The target is a phage tail termination protein from Rahnella.

Target sequence: MTPSMHERFKQWITESGLIAGYKLQMYQWRQLTADKGTQRYAVIQPNGGTPVRNDLGSEFYILLMIVAGQNDVEQPALDAQAIINFTQANPFDDCLGYIENMDATPTPVFTEENRMVLRLQFRIVYGE

Starting minibinder sequence: SPEVLTYEELKEKFEKIMELIKKGKVTKKEAEEFLKEMVNQFEALKAEAEKDPSKRKEAKERIRLIREFIRFLKKYAKKALKNN

Backbone model:
């Protein structure tokens, strides 16, 4: 049984402890019904890879989207930087392979409800 | 662009570092730095093959060595590279 790369990434980021206060979601952000505006989300999206027909591919791209609460900026920004730093300090995982963050500093975007969204892109080179 | 190593150069480098890893003589940081170098080789090989399809077979063989090294690290990382 071989978990998908985005499932392996989910395990990796969860084990880091860096998203402990975040609601983890796959593919798309979906605001929970119980969320009164303070819930933080971490959304994992597959973001492509080397074209399969090139047969040289061993890359997989992941987008991690950090969605803050309303008017909630400082701590989610620190958390995103901590994830970048953790990746730089730990560029290898025995499940994922080589991992690197593609961005040095994420550029924030804000929703209509004033939630900060930070997009972190990762490149994974795997051995399987 | 970094210089692209030949198949024999890559194989020799992999054999040397894998032997040292098995003997416990390589820190985690050193292995990770070597891995970063191999990923640079991987990128250069892909770029060559995309520009010149006649080089694709040779690029695939060298990429296979890099993938085998990543697989080796997955197998031995917990035993040989812990806490460094």
């Amino acid at each position: 049984m071989t978990p998908s790369m985005h499932e392996r990434f989910k395990q990796w980021i969860t084990e880091s402890g860096l998203i402990a206060g975040y609601k983890l979601q796959m593919y798309q952000w979906r605001q929970l019904t119980a969320d009164k505006g303070t819930q933080r989300y971490a959304v994992i999206q597959p973001n492509g890879g080397t074209p399969v027909r090139n047969d040289l591919g061993s890359e997989f791209y992941i987008l991690l989207m950090i969605v803050a609460g309303q008017n909630d900026v400082e701590q989610p920004a620190l958390d995103a930087q901590a994830i970048i730093n953790f990746t730089q300090a730990n560029p290898f995982d025995d499940c994922l392979g080589y991992i690197e963050n593609m961005d040095a500093t994420p550029t924030p975007v804000f929703t209509e409800e004033n939630r900060m969204v930070l997009r972190l892109q990762f490149r994974i080179v795997y051995g399987e | 662009s970094p210089e692209v190593l030949t198949y024999e150069e890559l194989k020799e480098k992999f054999e040397k570092i894998m032997e040292l890893i098995k003997k416990g003589k390589v820190t985690k940081k050193e292995a990770e730095e070597f891995l970063k170098e191999m990923v640079n080789q991987f990128e250069a090989l892909k770029a060559e093959a995309e520009k010149d399809p006649s080089k694709r077979k040779e690029a695939k063989e060298r990429i296979r060595l890099i993938r085998e090294f990543i697989r080796f690290l997955k197998k031995y990382a917990k035993k040989a590279l812990k806490n460094n």

All structures and binding effects described here are model predictions, and experiments might show something different.

The first candidate carried K28D + L73M. On the binder's second helix, Lys28 had hydrogen-bonded to target Asn90, and on its third, Leu73 had packed against target Phe92. The candidate scored below the starting design, which remained the parent. No reliable binding pose emerged, so the loss could not be traced to either the charge reversal or the more flexible methionine.

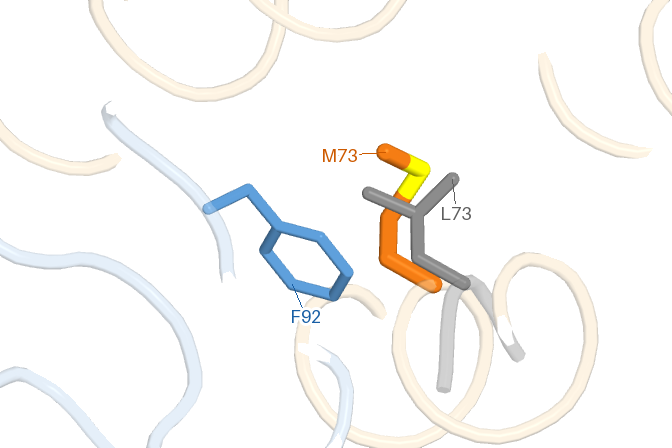
L73M beside target Phe92, with the old side chain in gray, the new one in orange and target residues in blue. Here and below, any dashes link polar atoms that lie close in one sampled model; a bond that most other predictions lack is treated as absent in the text.

L35I + I70F changed two hydrophobic residues. Binder Leu35 had rested on target Phe92 and Tyr98, and binder Ile70 on target Val125, Tyr126 and Gly127. Predicted affinity decreased, and the model could not place the binder with confidence. Both replacements were still nonpolar, which suggested that shape mattered at one or both sites.

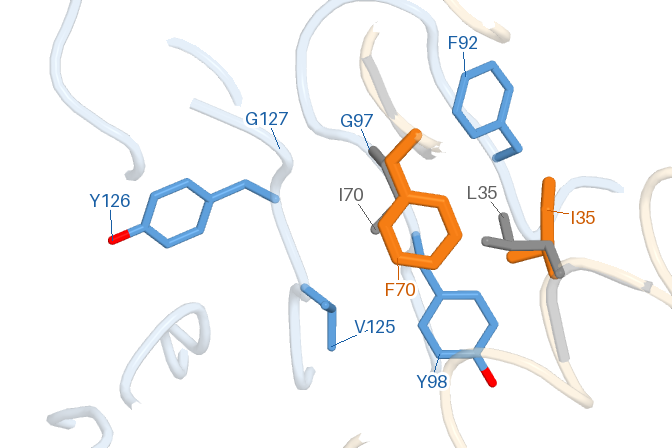
I70F and L35I, laid onto the parent's pose, near target Phe92, Tyr98 and Val125.

Next came V39I + K74R. Binder Val39, in helix 2, had touched target Tyr98. Binder Lys74, in helix 3, had packed against target Phe92 and Asp94 and hydrogen-bonded to the Cys95 backbone, close to the like-charged Arg8. This candidate came out far ahead in the prediction and became the parent. Ile39 additionally reached target Val125, while Arg74 exchanged the Cys95 bond for one to target Tyr126 and extended its packing to Gly97 and Tyr126. Arginine's broad, flat guanidinium group may have bridged these target loops better than lysine's amine, although neither mutation was tested alone.

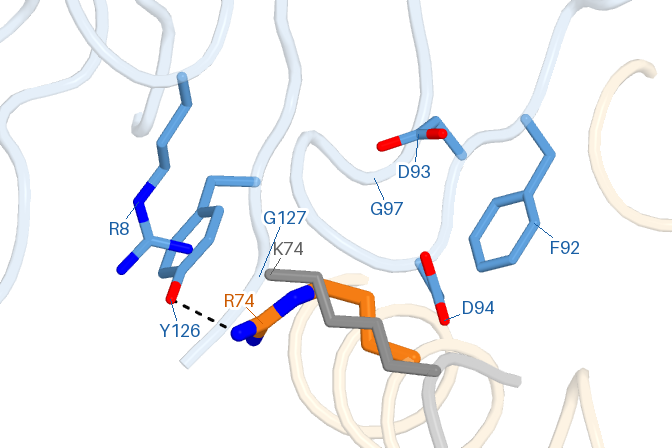
K74R among target Arg8, Phe92, Asp94, Gly97 and Tyr126.

In E32Y + R56E + R67K + R74K, the binder gave up Glu32, which lay on target Pro91, Arg56, on target Leu56, and Arg67, bonded to the target Asp55 backbone, along with the newly gained Arg74. The set was predicted to be severely damaging and gave no trustworthy pose. Undoing K74R and placing a negative charge near target Asp55 were both plausible causes.

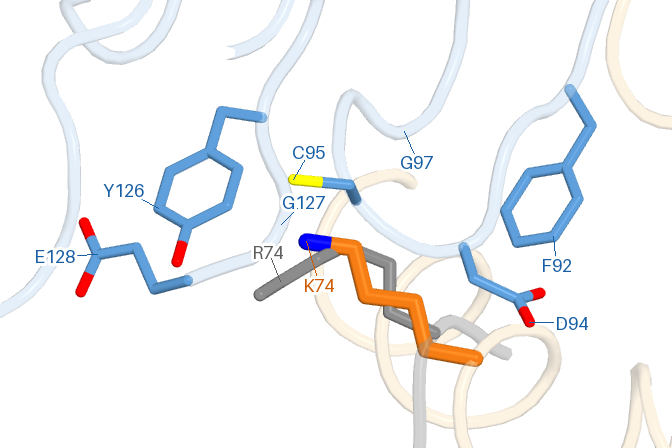
R74K with target Phe92, Asp94, Gly97 and Tyr126.

L35V + K46R shortened the binder leucine on target Phe92 and Tyr98 and replaced the lysine that formed a salt bridge with target Glu59. It scored far below the parent. Yet Val35 still touched both rings, and Arg46 kept the bridge while packing on target Thr50 instead of Glu59. These contacts did not explain so large a drop, though valine may have filled the space less well and is less suited to helices.

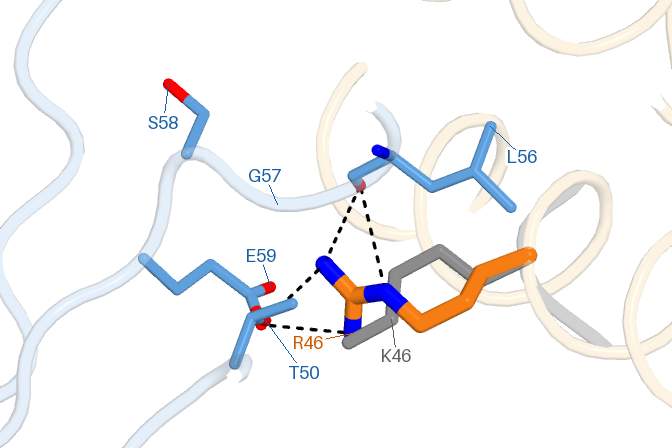
K46R near target Thr50 and Glu59, with the parent laid onto the candidate's pose.

K28S + K29Q + R56F + K78R followed. In the binder, Lys28 had only grazed target Asn90, Lys29 had no lasting partner, Arg56 had lain against target Leu56, and Lys78 had paired with target Asp94. Predicted affinity decreased sharply. Ser28 and Gln29 made no stable contact, Phe56 spread over target Arg53, Asp55 and Leu56, and Arg78 retained the salt bridge. Binder Ala49 lost touch with target Leu56, so the new ring may have disturbed the fit along that loop.

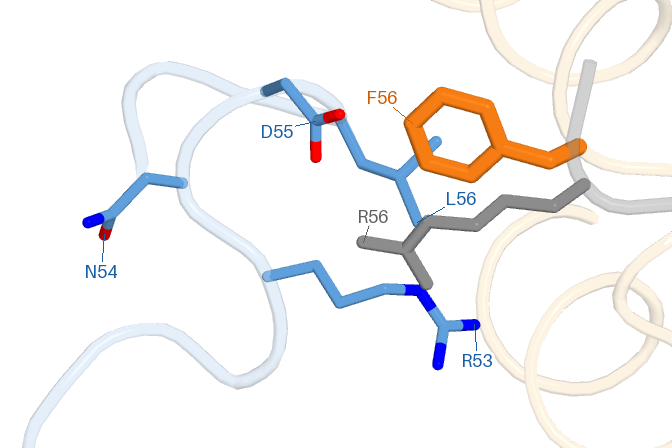
R56F against target Arg53, Asp55 and Leu56.

With L35F + K78A, the mutations fell on the binder's leucine against target Phe92 and Tyr98 and its lysine paired with target Asp94. The candidate came out far behind in the prediction, and its placement was uncertain. Phenylalanine may have crowded the target's rings, while alanine could not supply a salt bridge.

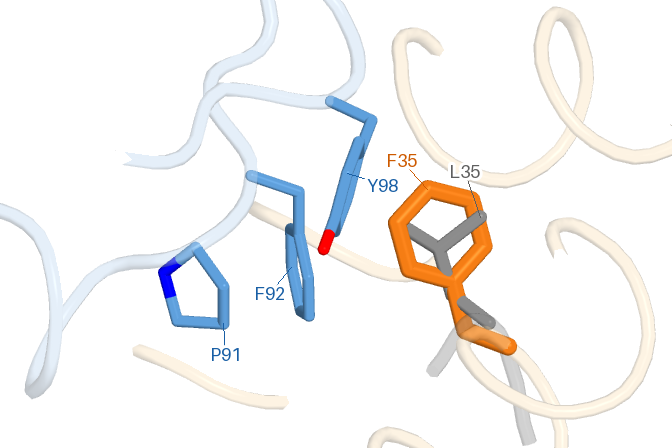
L35F beside target Pro91, Phe92 and Tyr98.

E32Q + R74Y altered binder Glu32, on target Pro91, and binder Arg74, which spanned target Phe92, Asp94, Gly97 and Tyr126. This pair scored far below the parent, without a dependable pose. Tyrosine is flat and can hydrogen-bond, but it lacks the charge and flexibility that may have suited arginine to this acidic loop.

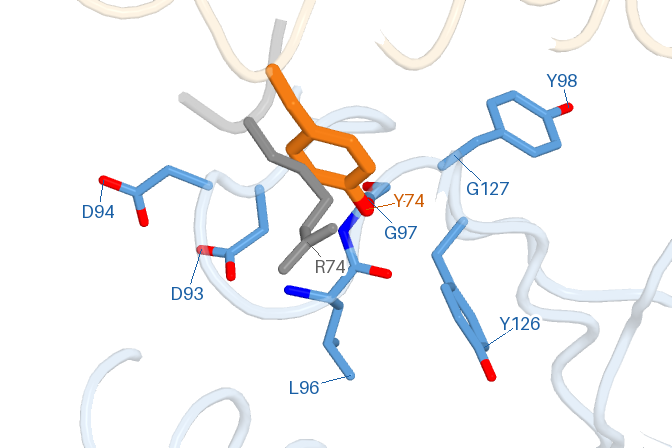
R74Y near target Asp94, Gly97 and Tyr126.

L35N + I70K put polar side chains in place of binder Leu35, on target Phe92 and Tyr98, and binder Ile70, on target Val125 and Gly127. Predicted affinity decreased steeply, and the model settled on no clear arrangement. Burying an amide or a charge against these largely nonpolar surfaces would probably cost hydration with little in return.

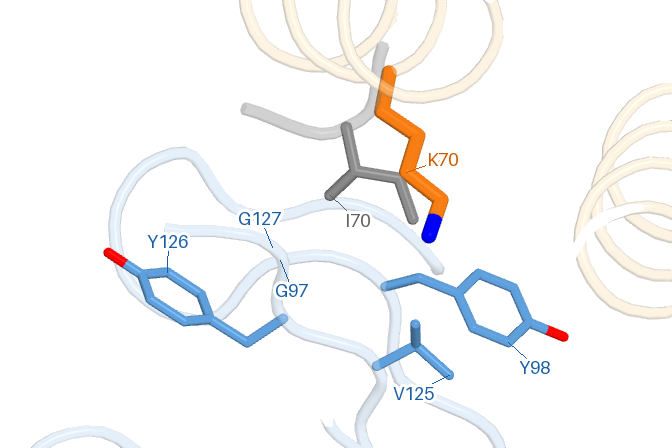
I70K with target Tyr98, Val125 and Gly127.

A49F + A59L + I70F + R74Y added bulk. Binder Ala49 had packed on target Leu56 and binder Ala59 had brushed it, while binder Ile70 and Arg74 had covered the target's Val125 to Gly127 stretch, with Arg74 also reaching Phe92 and Asp94. The prediction put this candidate far behind. With no reliable pose, crowding was only a guess, though I70F and R74Y had each appeared in an earlier losing pair.

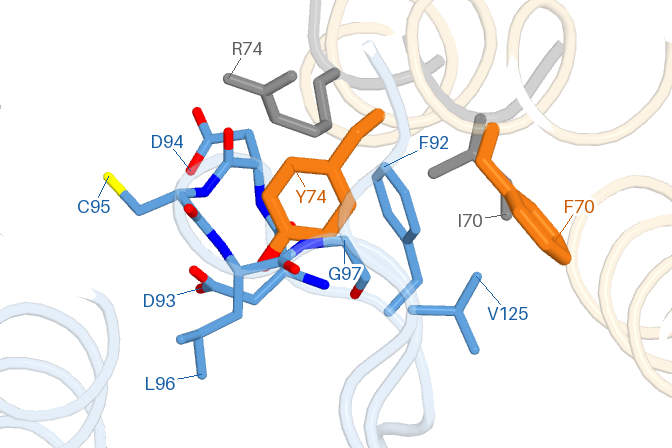
R74Y and I70F, laid onto the parent's pose, near target Phe92, Asp94 and Val125.

R67L + R71G removed two arginines from binder helix 3. Arg67 had hydrogen-bonded to the target Asp55 backbone, and Arg71 had leaned on target Glu128. The change was predicted to be advantageous, and the candidate became the parent. Leu67 packed against target Gly127 and Glu128, and its backbone hydrogen-bonded to that of Glu128. Gly71 hardly touched the target, but binder Arg74 gained a bond to the target Tyr126 backbone. Together, the smaller residues may have let the end of the target chain settle against the helix.

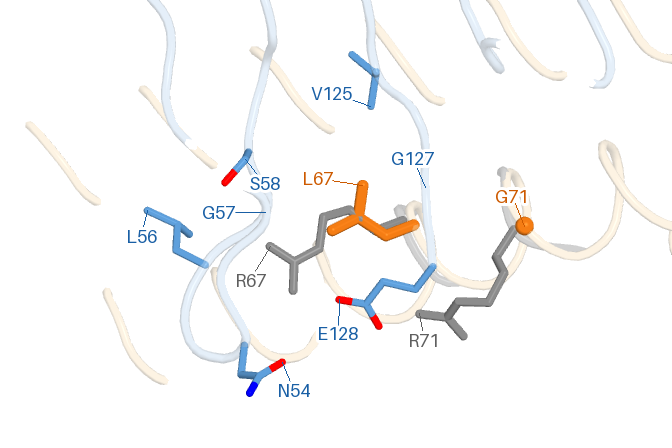
R67L and R71G near target Ser58, Gly127 and Glu128.

K36V + I39V + F42Y + E43D reworked binder helix 2. Lys36 had touched target Pro91, Ile39 target Tyr98 and Val125, and Phe42 target Glu59, while Glu43 had paired with target Arg123 near the like-charged Glu59. The candidate scored above the parent and replaced it. Val36 and Asp43 kept their predecessors' contacts, and Val39 retained only Tyr98. Tyr42 packed on target Gly57, Glu59 and Val125 and hydrogen-bonded to Glu59 and the Ser58 backbone, and binder Lys60 gained a salt bridge to target Asp55. The added hydroxyl was a plausible, though not isolated, source of the gain. The return to Val39 also hinted that Arg74 had driven the earlier improvement.

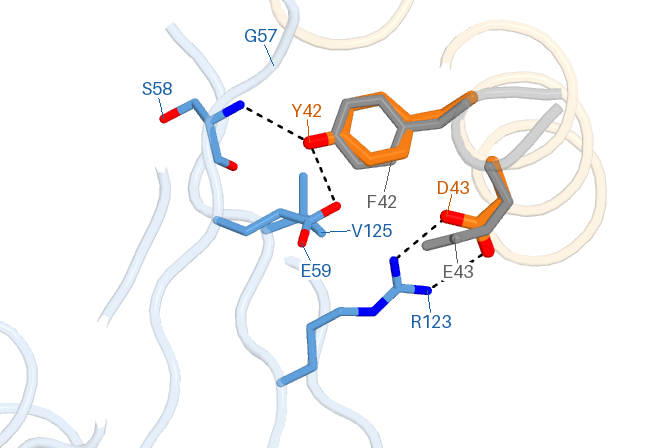
F42Y and E43D with target Gly57, Ser58, Glu59, Arg123 and Val125.

E32N + A77S changed binder Glu32, on target Pro91, and binder Ala77, on target Phe92. The pair was predicted to be tolerated, scoring about level with the parent, which was kept. Both new residues held the same contacts, although binder Arg56 lost a hydrogen bond to target Asn54. These positions apparently had room for modest polar substitutions.

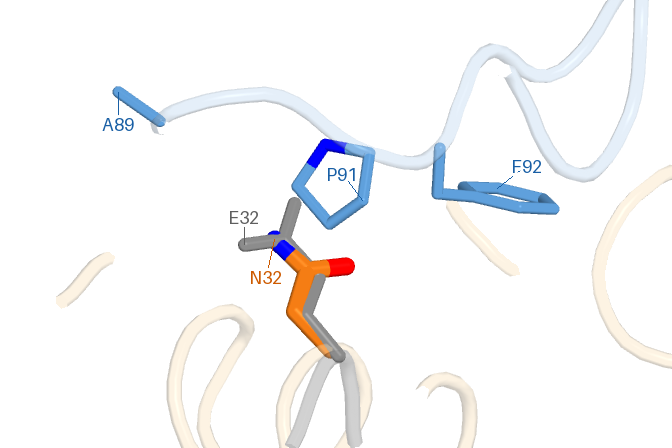
E32N beside target Ala89, Pro91 and Phe92.

K60R + E68L + I70K + K75R lay along binder helix 3. Lys60 had paired with target Asp55, Ile70 had packed on target Val125 and Gly127, and Glu68 and Lys75 had sat near target Glu128. Predicted affinity decreased greatly, and no convincing pose was found. A charge at position 70 was again a suspect, though the other mutations could have contributed.

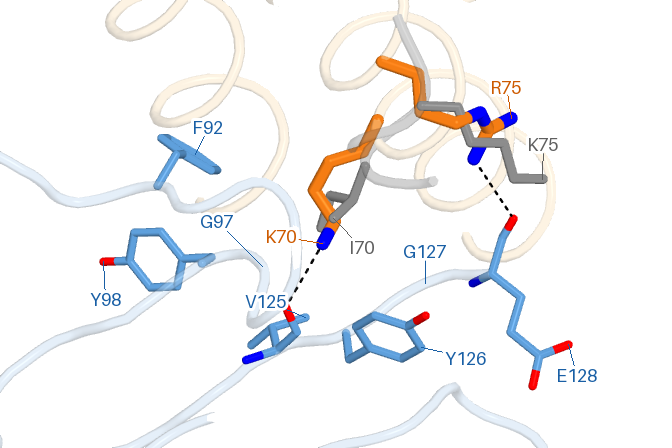
I70K and K75R near target Val125, Gly127 and Glu128.

In D43Q + R56N + L67R + E68N, binder Asp43 had been paired with target Arg123, and binder Arg56 had engaged target Asn54, Asp55 and Leu56. Binder Leu67 had packed on target Ser58, Gly127 and Glu128, with binder Glu68 near that last residue's like charge. The candidate came out behind in the prediction. Arg67 gained a salt bridge to target Glu128 and a bond to the Ser58 backbone, which binder Tyr42 no longer bonded. Gln43 and Asn68 made only glancing contact, and Asn56 none that lasted. Losing the charge pairs at 43 and 56 may have outweighed the new one.

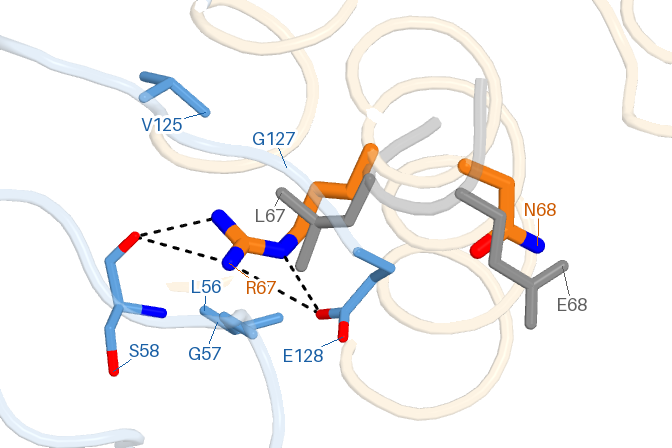
L67R and E68N with target Gly57, Ser58, Gly127 and Glu128.

E32Q + V39Y + R64Y + K78L replaced binder residues that had, respectively, touched target Pro91, packed on Tyr98, formed a salt bridge with Glu128 and grazed Asp94. It scored far below the parent. Even so, Gln32 stayed on target Pro91, Tyr39 hydrogen-bonded to Glu100 and Arg123, Tyr64 packed on Leu56 and Glu128, and Leu78 met Phe92 and Asp94. The Glu128 bridge was gone, however, and binder Tyr42 lost target Gly57 and Ser58, perhaps displaced by the ring at 39. New contacts did not guarantee a better prediction.

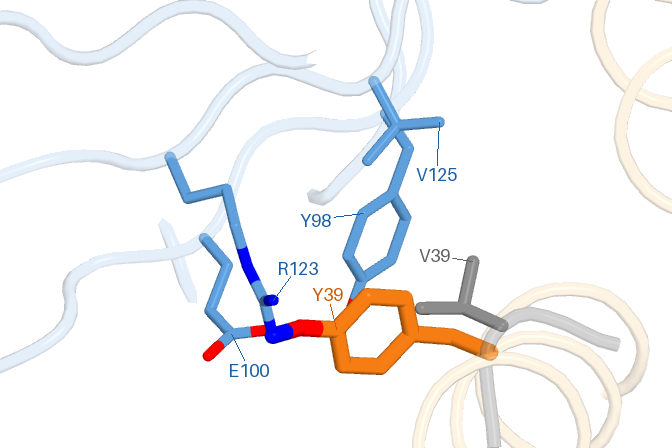
V39Y among target Tyr98, Glu100, Arg123 and Val125.

L35Y + L67D exchanged the binder leucine on target Phe92 and Tyr98 and the one on target Ser58, Gly127 and Glu128. The pair was predicted to be strongly damaging. Tyr35 no longer reached Tyr98, and Asp67 kept the backbone bond to Glu128 but lost Ser58. Binder Tyr42 and Arg56 lost their hydrogen bonds to target Glu59 and Asn54, respectively. Poor fit at 35 and an acid beside the acidic Glu128 were both likely liabilities.

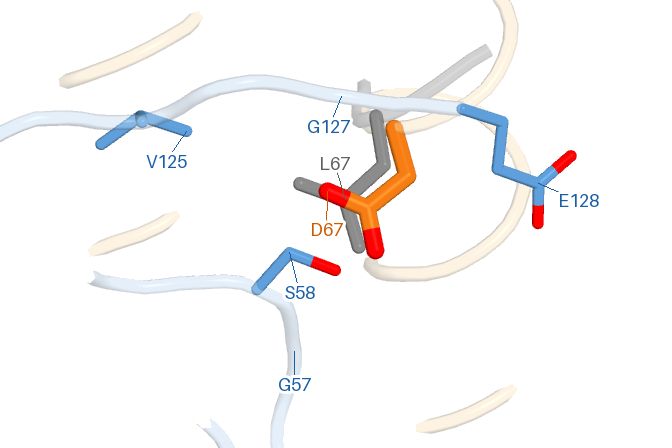
L67D near target Ser58, Gly127 and Glu128.

The best design overall carried K36V + F42Y + E43D + R67L + R71G + K74R. It scored far above the starting design, and its interface was predicted with confidence.

Final sequence: SPEVLTYEELKEKFEKIMELIKKGKVTKKEAEEFLVEMVNQYDALKAEAEKDPSKRKEAKERIRLILEFIGFLRKYAKKALKNN

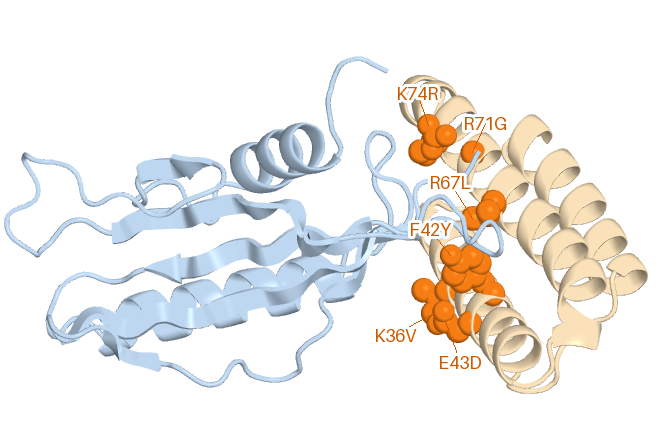
The final complex, with the target in pale blue, the binder in pale orange and side chains that differ from the start as orange spheres.

Since mutations always came in groups, the preferences at single positions remained inferences. The predictions favored a core of moderately sized aliphatic binder residues: Leu35 on target Phe92 and Tyr98, valine or isoleucine at 39 on Tyr98, Ile70 on Val125 and Gly127, and Leu73 on Phe92. Around it, they favored binder Arg74 between target Asp94 and Tyr126, Tyr42 bonding to target Ser58 and Glu59, and Leu67 with Gly71 beside the end of the target chain.

The favored designs also kept complementary charges, with an acid at binder position 43 for target Arg123, and binder Lys46, Arg56, Lys60 and Arg64 facing target Glu59, Asp55 and Glu128. Binder positions 32 and 77 tolerated asparagine and serine. The predictions argued against replacing binder Leu35, Ile70 or Arg74, putting a large ring at 39 or an acid at 67, and giving up the positive charge at 56.